Q: The target is 6-phosphogluconate dehydrogenase from Ohtaekwangia.

Target sequence: MQIGLIGLEETGFNLALSLHSKGYKVVVYDHNEDVLQDIHRKGISTTKSLKDFAESLSTKRVIWMMISAGDRMDETLANLSGYLSVSDIIIDGSNSFYKDTIRRGQALQGMQIDYLDCGVIGDIHRTASDVRITIGGNRFALNFCESLFKDIAAHGGYLYCGRSGSGHFASMIYKAVKDGTMQNLEEGLSGAHTSEFTLDIEKIINFWKHNSISEN

Starting binder: DDELIEELIKRVMKKMLAEAKAQGNKLVEKYQDELAKLLKKVMKHVLKEYKKQARESGDDDGDPDEDEKEMIVDIVAAFFSDLFEELDRERRR

Predicted structure:
Amino acid sequence: MQIGLIGLEETGFNLALSLHSKGYKVVVYDHNEDVLQDIHRKGISTTKSLKDFAESLSTKRVIWMMISAGDRMDETLANLSGYLSVSDIIIDGSNSFYKDTIRRGQALQGMQIDYLDCGVIGDIHRTASDVRITIGGNRFALNFCESLFKDIAAHGGYLYCGRSGSGHFASMIYKAVKDGTMQNLEEGLSGAHTSEFTLDIEKIINFWKHNSISEN
Amino acid sequence: DDELIEELIKRVMKKMLAEAKAQGNKLVEKYQDELAKLLKKVMKHVLKEYKKQARESGDDDGDPDEDEKEMIVDIVAAFFSDLFEELDRERRR
Repeated sequence: MQIGLIGLEETGFNLALSLHSKGYKVVVYDHNEDVLQDIHRKGISTTKSLKDFAESLSTKRVIWMMISAGDRMDETLANLSGYLSVSDIIIDGSNSFYKDTIRRGQALQGMQIDYLDCGVIGDIHRTASDVRITIGGNRFALNFCESLFKDIAAHGGYLYCGRSGSGHFASMIYKAVKDGTMQNLEEGLSGAHTSEFTLDIEKIINFWKHNSISEN
Repeated sequence: DDELIEELIKRVMKKMLAEAKAQGNKLVEKYQDELAKLLKKVMKHVLKEYKKQARESGDDDGDPDEDEKEMIVDIVAAFFSDLFEELDRERRR
């Protein structure tokens, strides 16, 4: 299966390597020539422009965007969509606020380009036995990409969260729950009387951390 | 808003107790009071992060609507239900 990937900052670079190691035909683009040279040395096909990138991909295209949220994501998406065809698929892997995701999905729907938002629970920068993926958008586009998501989302698999934006919303809330829980456990552990409850919860969370792929 | 947080915690606790009963897991009931206190702090943090991201995106940073509340409740309940399910498995070993 051929996959286009745009955006080779830390997570995008690691995603390209992971897909390549799993036998995917990965084609990449980034505006930064140095990072393109680096990934080319890893044996991954690079492109010089969004036009060349789109033309190097067979229809039906599957393009995973790993670009920072905000104006840069919107500008790149607008430029890229001009080179795409009906039923091509964009996977938005940014850390975008879900209402921006909904807006993007509506715009692409008007062009008959399929759009999936992809949130990540866990860390992608390694081969991902513990990465979980949250997906929002068109169920038919999701089904077309199902093997791709299963290969990247290790034992935990992926979760279809519903309509466009639901994937980014779910990952945002999950991260907030995890962070809030960690903060409160640290406070309880430093208190005069650490409860059995606090110790039990801390044990499980430490188990999850040590059995996920390290970020270092 | 304390009223919103209490509403969401009540929904989360209901979901967790129902799931635990279906699985025969008694730990949620055992720790119900401690869990409710933790959920209050966690939910405050969740709502703070929701409003922060809405502001950073240039959106209205008001309270979540009913669809958003339901998704927040589902995710929080799932997170802690998974945690208690893992704790139950650890105790059976």

A: All structures and outcomes here are computed predictions, not measurements.

Q: The first variant puts glutamine in place of the binder's Leu35, which grazes the target's Phe197, and methionine in place of Glu86, which lies against the target's Ile204 and Phe207. How does its affinity compare with the start?

A: It is predicted to match closely, so the start remains the running best. Gln35 rests on Phe197 and Met86 also reaches the target's Trp208, without evident benefit.

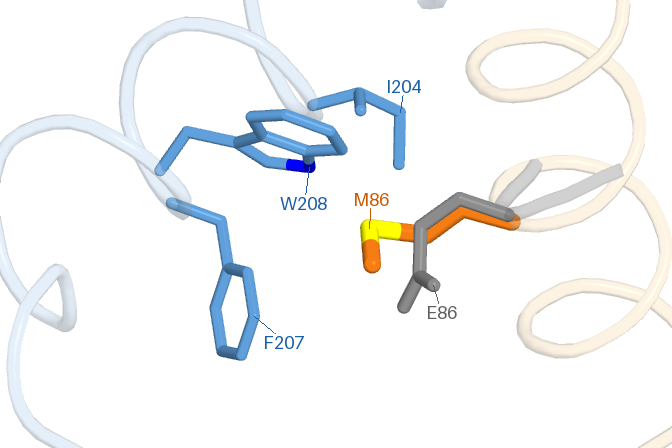
Methionine in place of Glu86 near Ile204, Phe207 and Trp208, with the old side chain gray, the new orange and target residues blue. Here and below, any dashes link polar atoms that lie close in one sampled model; the text follows the consensus of the predictions, so the two can differ.

Q: Verdict on glutamate in place of Phe79 and serine in place of Phe80? Both touch the target's Thr181, and Phe79 also meets Tyr174, Val177, Lys178 and Trp208.

A: Detrimental, by prediction. Glu79 forms a salt bridge with the target's Arg132 but leaves Lys178, Thr181 and Trp208, while Ser80 loses contact. The new charge pair probably cannot replace the aromatic packing.

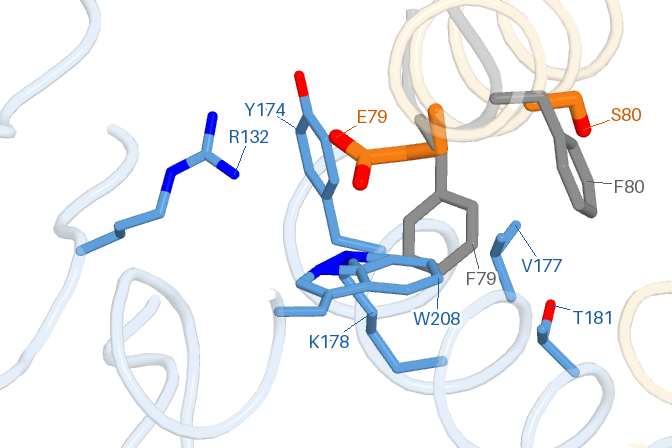
Glutamate and serine in place of Phe79 and Phe80, near Arg132, Thr181 and Trp208.

Q: What affinity change is expected with valine in place of Ile72 and glutamine in place of Leu83? Ile72 contacts the target's Phe169 and Ile173; Leu83 contacts Ile201, Ile204, Ile205 and Trp208.

A: A predicted decrease. Val72 keeps its partners, but Gln83 loses Ile201 and only brushes the rest. A polar amide in this hydrophobic patch is the likelier cause.

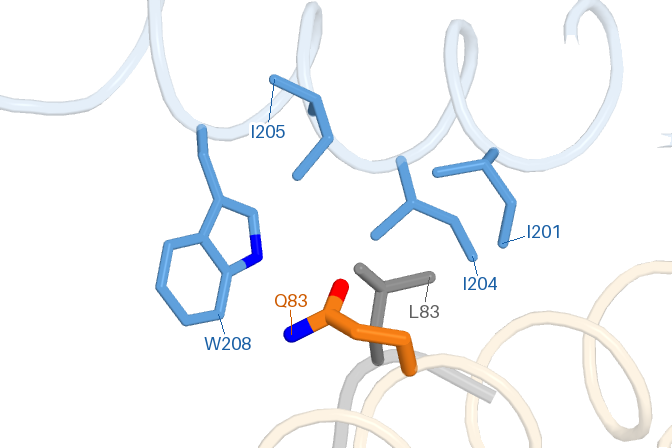
Glutamine in place of Leu83, near Ile201, Ile204, Ile205 and Trp208.

Q: Would tyrosine in place of Lys30 and glutamine in place of Glu68 mature affinity? Lys30 forms a salt bridge with the target's Glu196; Glu68 hydrogen-bonds to Tyr98 and touches Phe169.

A: No, predicted affinity stays flat. Tyr30 hydrogen-bonds to Glu196, and Gln68 keeps only Phe169. Neither original charge seems essential.

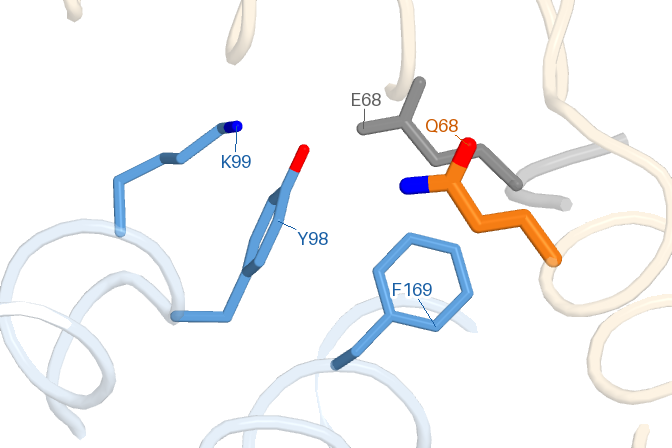
Glutamine in place of Glu68, near Tyr98 and Phe169.

Q: Report the expected outcome of methionine in place of Phe79, from the target's Tyr174–Trp208 patch, and lysine in place of Glu86, beside Ile204 and Phe207.

A: Likely comparable to the running best. Met79 holds Tyr174, Val177 and Trp208, while Lys86 keeps only Phe207. A flexible hydrophobic chain apparently can stand in for the ring.

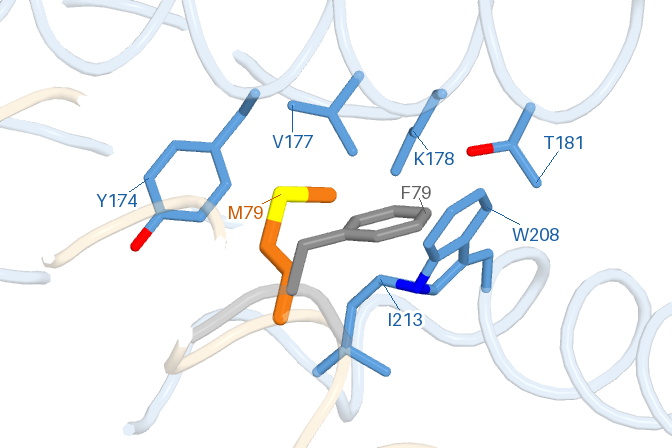
Methionine in place of Phe79, near Tyr174, Val177 and Trp208.

Q: State whether valine in place of Ala54 and aspartate in place of Ser57 are favourable. Both originals touch the target's Phe97, and Ser57 hydrogen-bonds to Asp100.

A: Neither way; the prediction is neutral. Val54 skims Phe97, Tyr98 and Lys99. Asp57 stays on Phe97 but brings a like charge near Asp100, which seems tolerated.

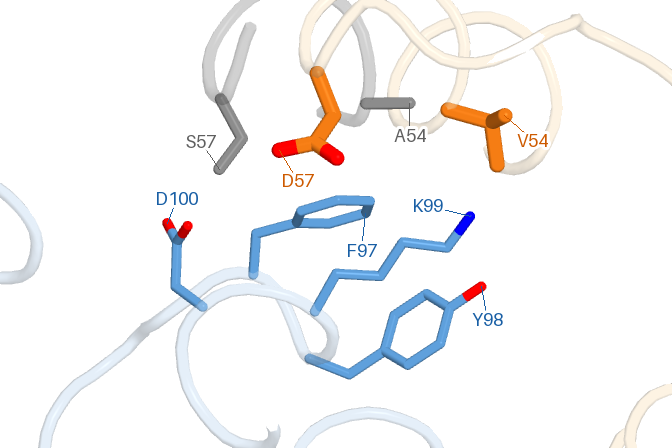
Valine and aspartate in place of Ala54 and Ser57, near Phe97 and Asp100.

Q: Next come alanine in place of Lys41, which touches the target's Asn184, and aspartate in place of Phe84, which touches Ile201. How does this variant compare?

A: Its predicted affinity falls short. Ala41 still meets Asn184, whereas Asp84 has no lasting contact. Trading a ring for a charge beside Ile201 probably explains the drop.

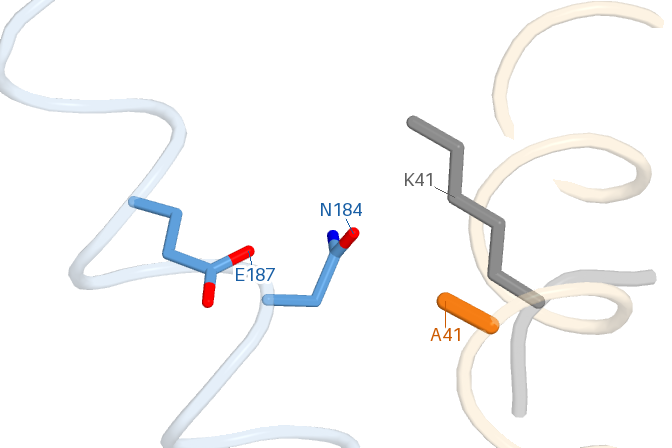
Alanine in place of Lys41, near Asn184 and Glu187.

Q: Verdict on tyrosine in place of Leu38 and valine in place of Ile75? Leu38 meets the target's Asn184 and Phe197; Ile75 meets Ala170, Ile173 and Tyr174.

A: Neutral in the model. Tyr38 adds Ile201 and hydrogen bonds to the backbone of the target's Thr181 and Leu185, while Val75 keeps its partners. The smaller valine, or contacts lost elsewhere, might offset any gain.

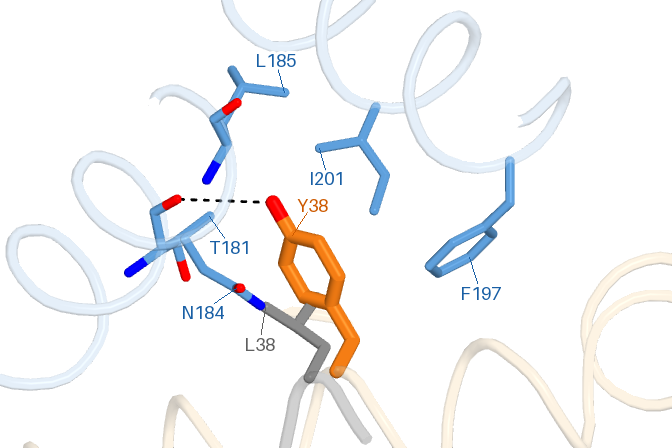
Tyrosine in place of Leu38, near Thr181, Asn184, Leu185, Phe197 and Ile201.

Q: What affinity change is expected from isoleucine in place of Leu35, just touching the target's Phe197, and glutamine in place of Glu86, against Ile204 and Phe207?

A: None to speak of is predicted. Ile35 settles on Phe197, and Gln86 adds a hydrogen bond to the target's Trp208. Both positions look permissive.

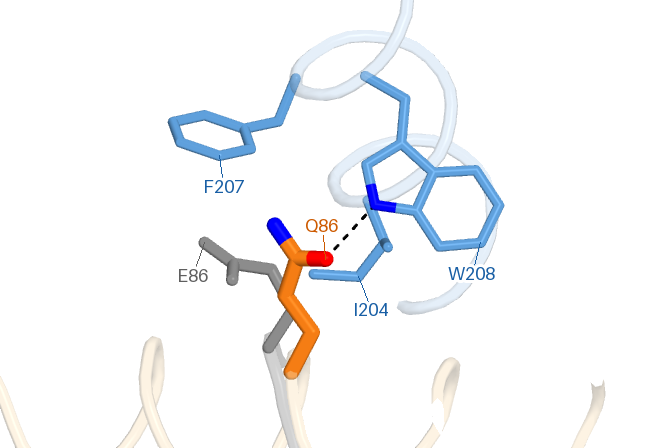
Glutamine in place of Glu86, near Ile204, Phe207 and Trp208.

Q: Would phenylalanine in place of Leu38 and tyrosine in place of Phe79 mature affinity? Leu38 lies on the target's Asn184 and Phe197, and Phe79 on the patch including Val177, Thr181 and Trp208.

A: Yes, predicted affinity rises, and this becomes the running best. Phe38 adds Thr181, and the binder's Leu35 now rests on Phe197. Tyr79 retains Val177, Thr181 and Trp208. The larger ring at 38 may fill space better, but neither change is tested alone.

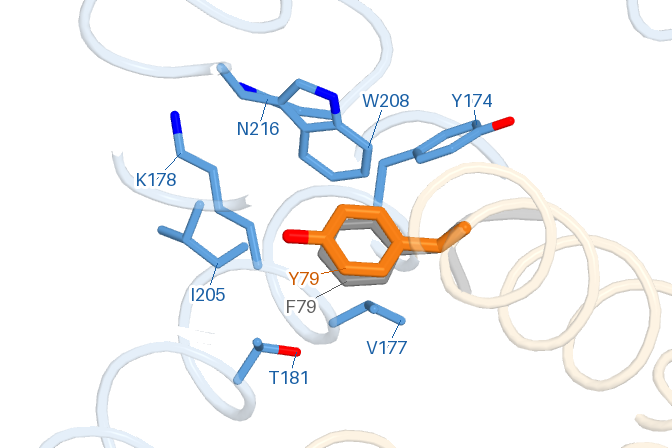
Tyrosine in place of Phe79, near Val177, Thr181 and Trp208.

Q: Report the expected outcome of asparagine in place of Glu34, on the target's Phe197, and leucine in place of Glu49, on Ala176.

A: Likely comparable to the running best. Each keeps its partner, suggesting that neither contact depends on a negative charge.

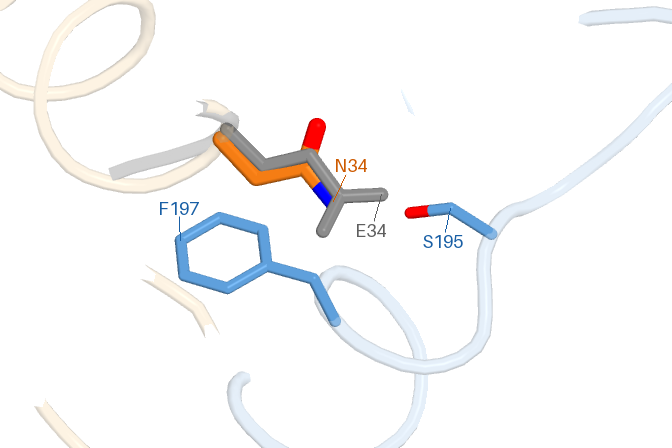
Asparagine in place of Glu34, near Ser195 and Phe197.

Q: State whether proline in place of Asp33 and leucine in place of Pro64 are favourable. Neither original touches the target consistently.

A: Favourable in the prediction, so both carry forward into the running best. Pro33, in the second helix, makes no steady contact. Leu64 reaches from a loop to the target's Phe169, and the binder's Tyr50 gains the target's Met172. Added hydrophobic packing plausibly helps, though Pro33 may contribute.

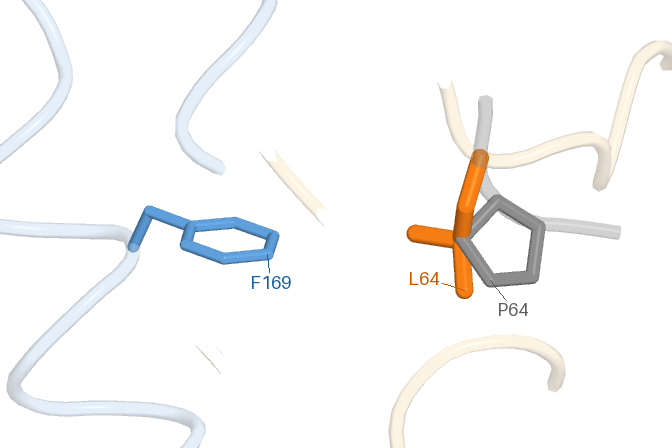
Leucine in place of Pro64, near Phe169.

Q: How does the variant compare with leucine in place of Ala54, on the target's Phe97, and valine in place of Leu64, on Phe169?

A: It is predicted to bind less well. Val64 loses Phe169, perhaps being too short. Leu54 adds the target's Lys99, but the binder's Asp59 loses its salt bridge to that lysine, and Ser57 its hydrogen bond to Asp100. Either change could be responsible.

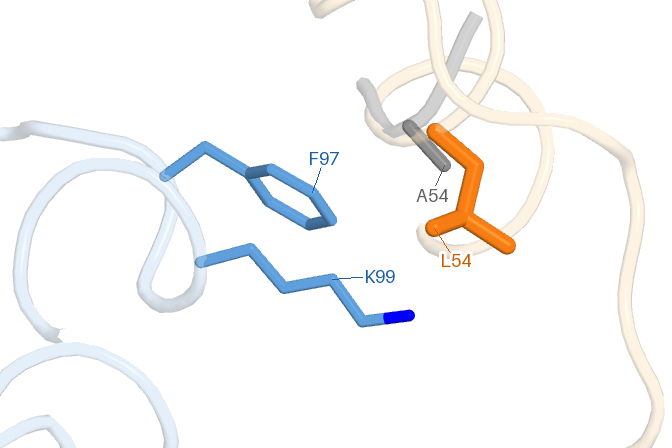
Leucine in place of Ala54, near Phe97 and Lys99.

Q: Verdict on proline in place of Leu64, on the target's Phe169, and phenylalanine in place of Leu87, on Asp200 and Ile204?

A: Predicted to be detrimental. Pro64 gives up Phe169, Phe87 loses Ile204, and the binder's Lys30 and Tyr31 let go of the target's Glu196. This fits a role for Leu64, though the ring at 87 may also sit poorly.

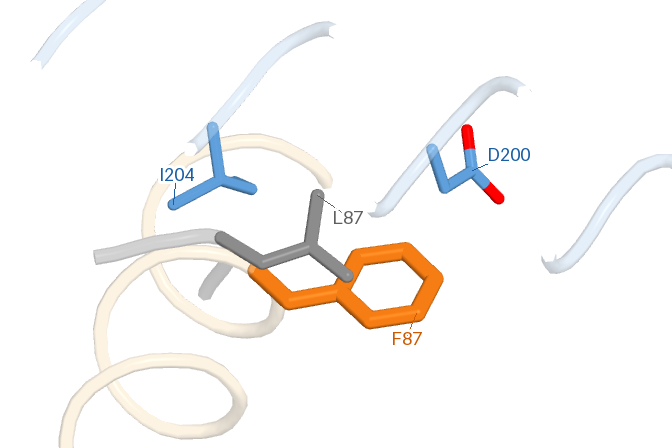
Phenylalanine in place of Leu87, near Asp200 and Ile204.

Q: What affinity change is expected with lysine in place of Glu34, on the target's Phe197, and tyrosine in place of Phe80, on Thr181?

A: Essentially none is predicted, so the running best stands. Both contacts persist, and Tyr80 adds a hydrogen bond to Thr181, which may merely replace one to water.

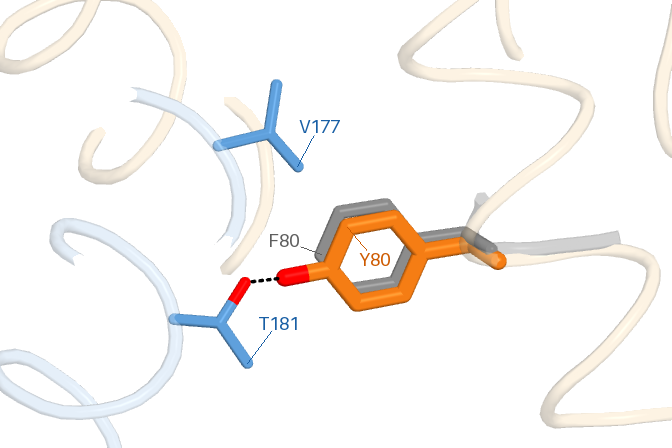
Tyrosine in place of Phe80, near Val177 and Thr181.

Q: Which design comes out best overall?

A: The one carrying Pro33, Phe38, Leu64 and Tyr79, which has a confidently modelled interface and is predicted to bind better than the start.

Final binder: DDELIEELIKRVMKKMLAEAKAQGNKLVEKYQPELAKFLKKVMKHVLKEYKKQARESGDDDGDLDEDEKEMIVDIVAAYFSDLFEELDRERRR

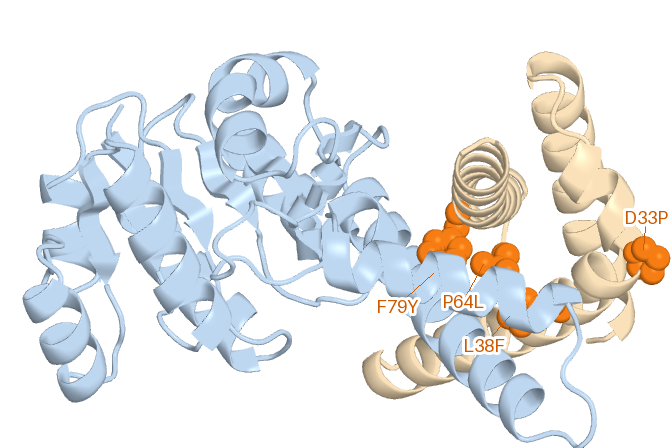
The final complex, with the target pale blue, the binder pale orange and changed side chains as orange spheres.

Q: What does this target want from a binder?

A: The predictions favor hydrophobic packing along its helices, though every inference rests on paired changes. The binder's third helix seems to carry much of it: an aromatic or methionine at 79 against the target's Val177 and Trp208, an aromatic at 80 on Thr181, leucine at 83 among Ile201, Ile204 and Trp208, and phenylalanine at 84. They also favor phenylalanine at binder position 38, by the target's Phe197, and leucine at 64, reaching Phe169.

Binder positions 34, 35, 49 and 86 tolerate varied side chains, and extra hydrogen bonds bring no evident gain. The predictions argue against acidic or strongly polar replacements at 79, 80, 83 and 84, against shortening Leu64, and, less clearly, against leucine at 54 or phenylalanine at 87.